# Fitting a helical minibinder to a BlaI/MecI/CopY family regulator

A protein surface that mixes oily and charged side chains poses a double problem: a binder has to cover the nonpolar groups while leaving the charges access to water or a partner. The target here, a BlaI/MecI/CopY family transcriptional regulator from Bacteroidales, presented such a site, with aromatic residues, leucines and methionines among glutamates, lysines and arginines. All structures and binding outcomes below were computed, and none was measured in an experiment.

Target sequence: MEKLTVQEEDAMVLIWQHAPCVVRDVLAFYPEPRPPYTTLASVFKNLERKGYIEARKVGIVYEYTPLLSMREYKSAFLEDWVQTYCEGSYKQLLAFLVNDQRLSRKELKETYKMMEKDGKKS

Starting minibinder, 78 residues: SSSSSRSFAARLFNFIIAVAIVIALILRARAEAEGSDLTEEEIYEKARERAKKRLEDDDIDEDDLEFAREKAVKLLRR

A model of the two together, with the target as the first chain:
Amino acid sequence: MEKLTVQEEDAMVLIWQHAPCVVRDVLAFYPEPRPPYTTLASVFKNLERKGYIEARKVGIVYEYTPLLSMREYKSAFLEDWVQTYCEGSYKQLLAFLVNDQRLSRKELKETYKMMEKDGKKS
Amino acid sequence: SSSSSRSFAARLFNFIIAVAIVIALILRARAEAEGSDLTEEEIYEKARERAKKRLEDDDIDEDDLEFAREKAVKLLRR
């Protein structure tokens, strides 16, 4: 799945919040200074090309809906993050929680026990 | 920063941390239930309650919890 630029992420957040939506309505939710309409329209075309949104003609305007939910995007983002920074290992992701003091070393050891084969039955 | 672009990146990182916590809680609940007659659903509900309590200020919902459950299952017996 193709990565989003910062501008594309900003637009997608608003699309997820307001879909089905048209470009002009999304533009109104931007804080000042707003991007030019043509800039946001180009972002929408890139998002459509990348497969994140689809257009449907409603009268004389195009209405957009996401093809990928925010949850699906977040899931793909997590998989890519683990692959990139954890060598694809959820064990390494879980070990990060100890360094961030969200799990104790004892808790991590117990978690690892369940991730291994059952040959060490207690 | 006050920049909205950074707030979405921060939300994605918080999501990663929250899911990792839920995975750990599910796997730990299964370890605690070893040798018991608890069902898979009972183990999940125990872990789900712990996750909601630990993550009460995080924006985690049912879809995030189910995703974490699926990942925890894939991590077992490998």

The binder laid helix 1 along the site, with further contacts from helices 2 and 3. Each trial made one substitution in the running best, initially this starting design.

## The target-facing side of helix 1

In trial 1, when F15W was introduced into the binder, predicted binding weakened. The phenylalanine had rested against target K74. Tryptophan kept that contact and also reached target L78, while binder F13 picked up target W81. These added contacts did not explain the loss, and they showed that touching more of the target need not help.

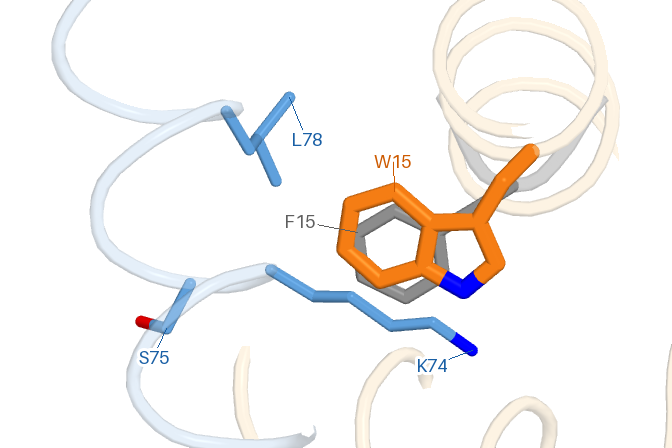
F15W beside target K74, S75 and L78, with the old side chain gray, the new one orange and target residues blue. The close-ups each come from a single predicted structure, whose polar contacts are dashed; the text follows the consensus of the predictions, so the two can differ.

V19A, in trial 2, was a loss for modelled binding. Valine and alanine both only grazed target L78, so the interface offered no clear reason. The larger valine may have supported neighboring side chains within the binder.

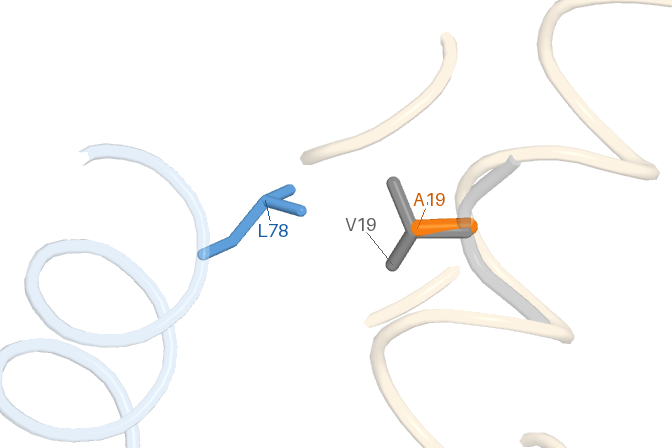
V19A beside target L78.

What F8E did to predicted binding in trial 3 was weaken it greatly. The ring, near the start of helix 1, had nestled among target E9, V13, W16 and Y73, whereas the glutamate variant could not be placed reliably on the target. Putting a negative charge into a largely nonpolar patch, next to target E9, was a likely cause.

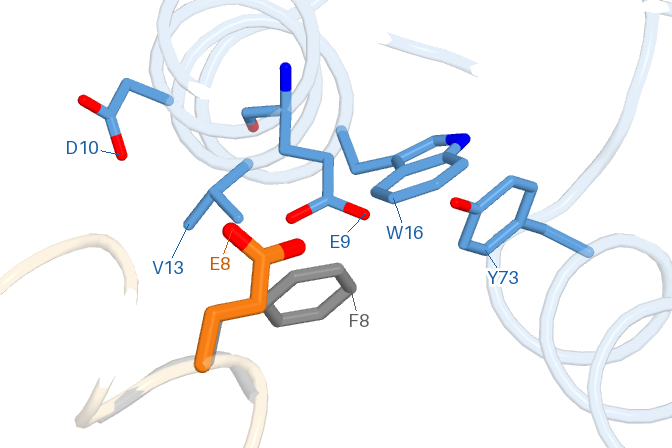
F8E laid onto the earlier design's pose, with target E9, D10, V13, W16 and Y73.

## Salt bridges from helices 3 and 1

With D64Q introduced in trial 4, binding was expected to weaken. The aspartate on helix 3 had formed a salt bridge with target K74, and the neutral glutamine found no lasting partner. Binder D61 and D63 paired with that lysine instead, but apparently did not make up for the original bridge.

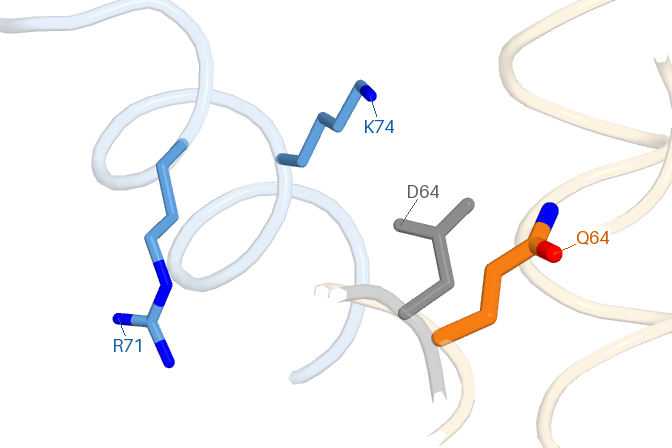
D64Q near target R71 and K74.

R28K, in trial 5, was a gain for predicted binding. The arginine on helix 1 had bridged to target E107 and E110. Lysine lay against both but kept only the bridge to E107. Elsewhere, binder A24 gained target L94, binder L12 lost target Y73, and binder E32 came near the like charge of target E110. The shorter cation may have let the helix settle more favorably. R28K was carried forward into the running best.

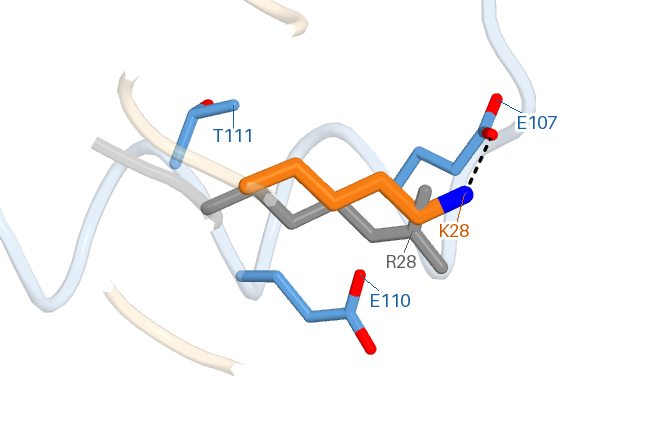
R28K with target E107, E110 and T111.

## Around the target's C-terminal segment

What L75G did to computed binding in trial 6 was weaken it severely. This leucine at the end of helix 3 had leaned on target Y90 and M115, with its backbone hydrogen-bonded to that of target E116. Glycine held none of these contacts, and the binder shifted on the target. Lost nonpolar surface and a more flexible helix end could both have contributed.

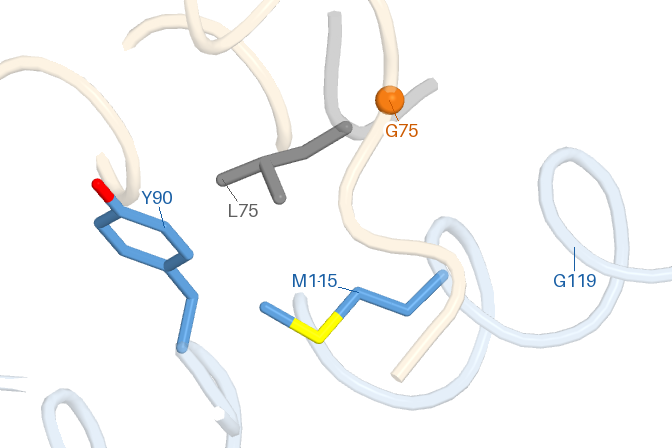
L75G with target Y90, M115 and G119.

When A31E was introduced in trial 7, predicted binding fell sharply. Both side chains touched target M114 from helix 1. With glutamate, however, binder L27 lost target T111, binder A24 lost target L94, and binder K28 lost its bridge to target E107, although binder E34 gained one to target K117. A longer, charged group probably fitted poorly against the methionine and disturbed its neighbors.

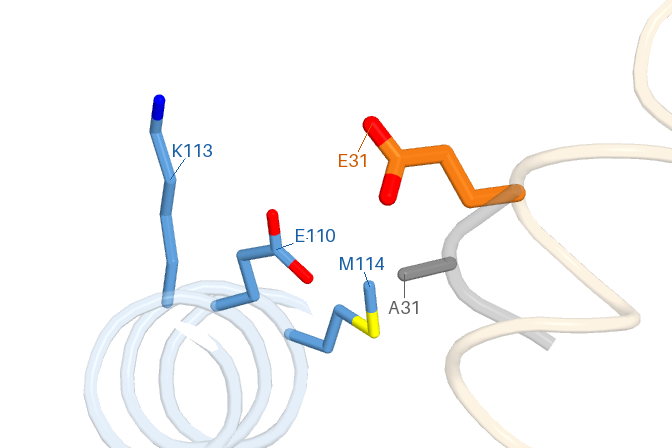
A31E with target E110, K113 and M114.

R77I, in trial 8, was a loss for expected binding. From the binder's terminal loop, arginine had hydrogen-bonded to the backbone of target K113, and its own backbone had bonded to that of target M114. Isoleucine made no persistent contact, and the bridge from binder E34 to target K113 also disappeared. A branched, oily side chain seemed ill suited to these polar backbone groups.

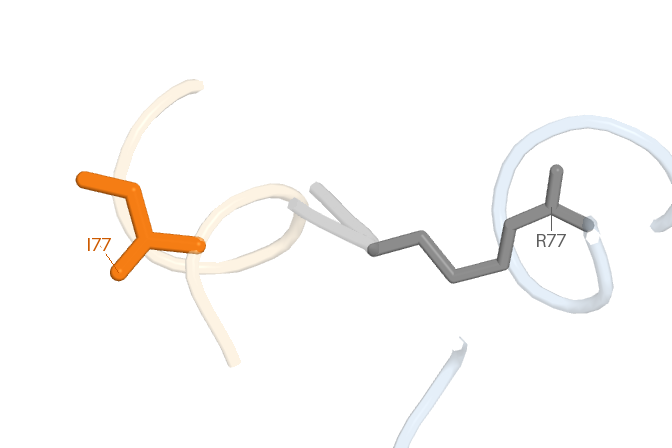
R77I, with the old binder laid onto the new pose and no target residue close enough to draw.

What L75H did to predicted binding in trial 9 was weaken it greatly. Histidine still reached target Y90, but gave up the leucine's contact with target M115 and its backbone bond to target E116, and the pose moved. Together with L75G, this suggested that bulk alone was insufficient and that leucine's shape and nonpolar character mattered.

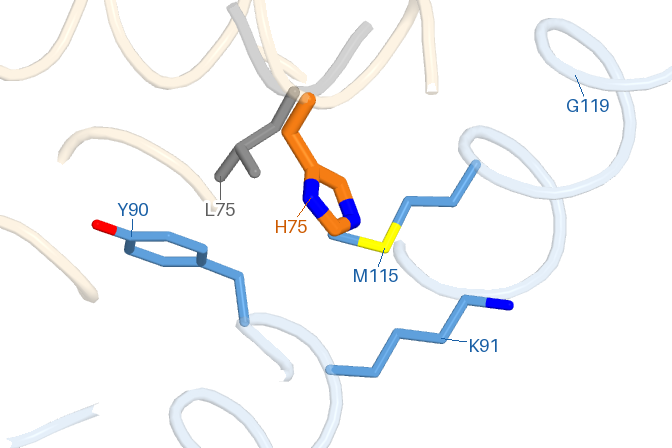
L75H with target Y90, K91, M115 and G119.

## Along helices 3 and 2

Once F67E was introduced in trial 10, modelled binding weakened. The phenylalanine on helix 3 had covered target S75 and L78, while glutamate lay against target R71 instead. Contacts also changed along helix 1, where binder L12 gained target Y73 and K74 and binder A24 lost target L94. Proximity to a positive residue apparently did not repay the loss of the ring over a nonpolar one.

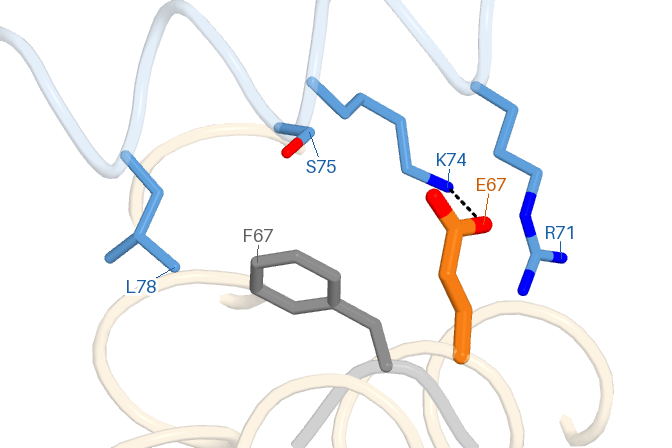
F67E with target R71, K74, S75 and L78.

K71N, in trial 11, was a loss for predicted binding. One turn farther along helix 3, lysine had formed a salt bridge with target E79 and rested on target Y90. The shorter, neutral asparagine hydrogen-bonded to target S75 and touched target L78. New bridges elsewhere, including binder D58 to target R102, did not rescue the design, suggesting that lysine's reach and charge were useful here.

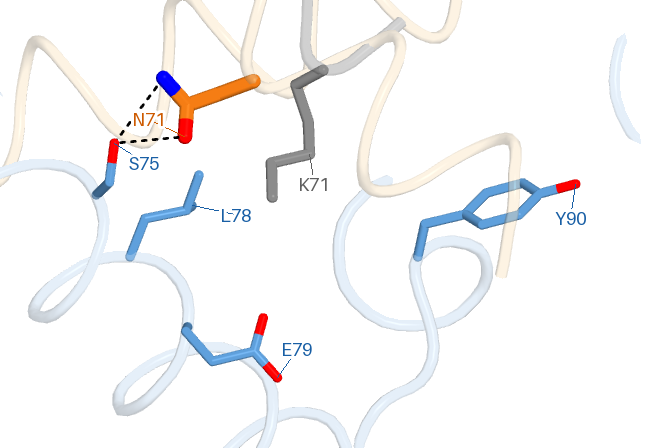
K71N with target S75, L78, E79 and Y90.

What L55A did to computed binding in trial 12 was weaken it severely. Neither residue at this helix 2 position kept contact with the target, yet the pose changed. Binder F8 and L12 gained contacts, while binder I16, I21 and A24 lost target L78, R102 and L94, respectively. The leucine plausibly braced the binder's own fold and so held helix 1 in position.

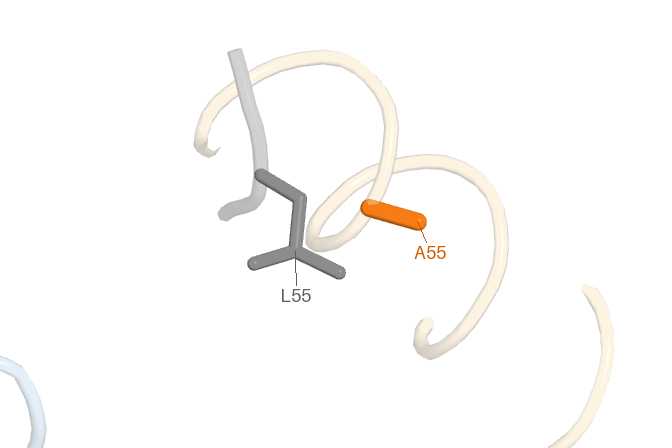
L55A, with the old binder laid onto the new pose and no target residue near enough to show.

## Helix 1, from the aromatic patch to the methionines

With F8H introduced in trial 13, binding was predicted to stay about the same. In the running best, phenylalanine had touched target E9, V13 and Y73. Histidine sat against target V6 and E9 and hydrogen-bonded to the latter. Unlike the earlier glutamate, it retained a ring and brought no negative charge, and its new bond may have offset the lost nonpolar contacts. The running best kept F8.

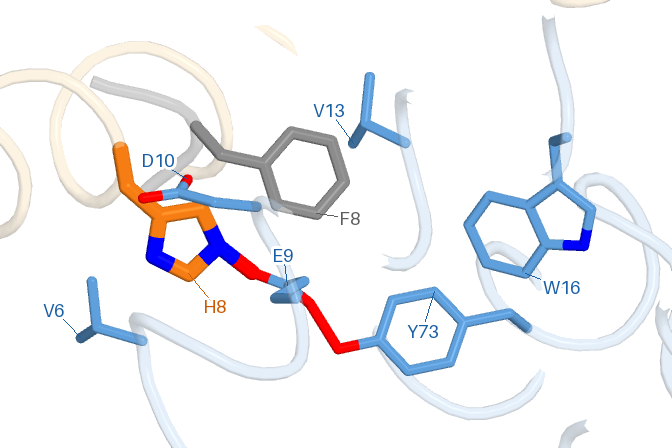
F8H with target V6, E9, D10, V13, W16 and Y73.

I17D, in trial 14, was a large loss for predicted binding. Isoleucine had fitted against target F96, L97 and R102. Aspartate lost F96, kept the others and formed a salt bridge with R102. Stripping water from a carboxylate beside nonpolar side chains probably cost more than the ion pair returned.

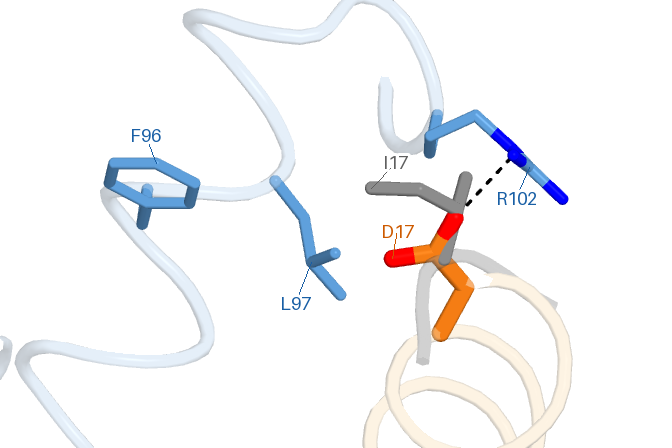
I17D with target F96, L97 and R102.

What I16V did to modelled binding in trial 15 was strengthen it. Valine, smaller by one carbon, met target F77, L78 and W81 just as isoleucine had, and binder L12 regained target Y73. The unchanged partners left the cause uncertain, but the smaller branch may have seated more easily against the aromatic rings. I16V joined R28K in the running best.

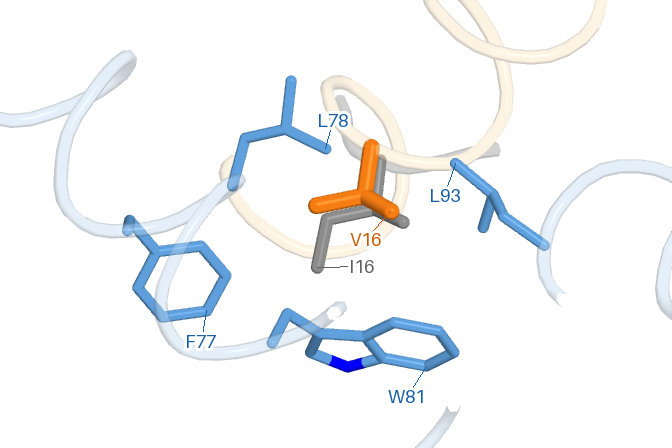
I16V with target F77, L78, W81 and L93.

When L27F was introduced in trial 16, predicted binding weakened. Phenylalanine kept the leucine's partners, target T111, M114 and M115. Binder E34 gained a bridge to target K117, but binder A24 lost target L94 and binder K28 lost target E110. The bulky, rigid ring may have nudged this stretch of helix out of place.

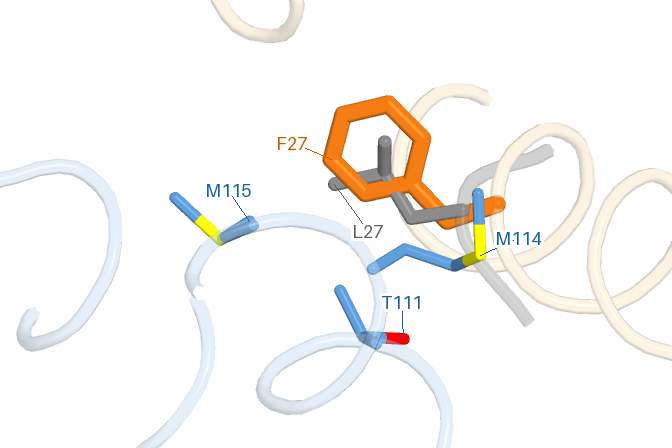
L27F with target T111, M114 and M115.

## The interface as a whole

The best design overall carried I16V and R28K. It was predicted to bind far better than the starting design, and its interface was modelled with confidence.

Final sequence: SSSSSRSFAARLFNFVIAVAIVIALILKARAEAEGSDLTEEEIYEKARERAKKRLEDDDIDEDDLEFAREKAVKLLRR

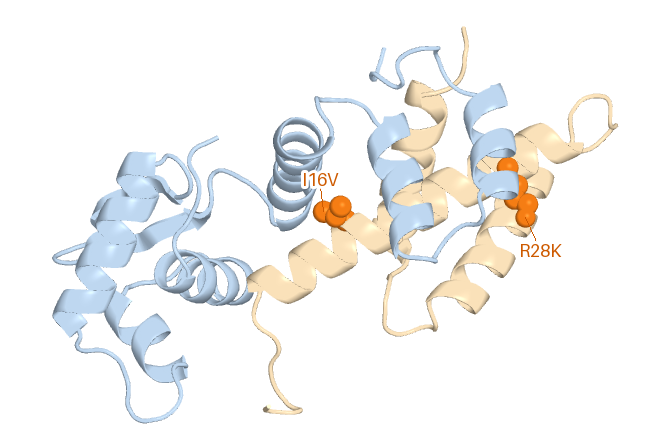
The whole final complex, with the target pale blue, the binder pale orange and the changed side chains, V16 and K28, as orange spheres.

The predictions favored a closely fitted nonpolar face on binder helix 1. That meant a ring at position 8, either phenylalanine or histidine, valine at 16 against target F77, L78 and W81, and isoleucine at 17 against target F96 and L97. Leucine at 27 and alanine at 31 suited the region around target M114. On helix 3, they favored binder F67 over target L78 and binder L75 against target Y90 and M115. Binder V19 and L55 were worth keeping despite little or no direct contact.

Around that face, the predictions preferred binder K28 opposite target E107, binder D64 opposite target K74, binder K71 opposite target E79, and binder R77 beside the target's backbone. They disfavored acidic side chains at binder positions 8, 17, 31 and 67, bulkier aromatics at 15 and 27, alanine at 19 and 55, and glycine or histidine at 75.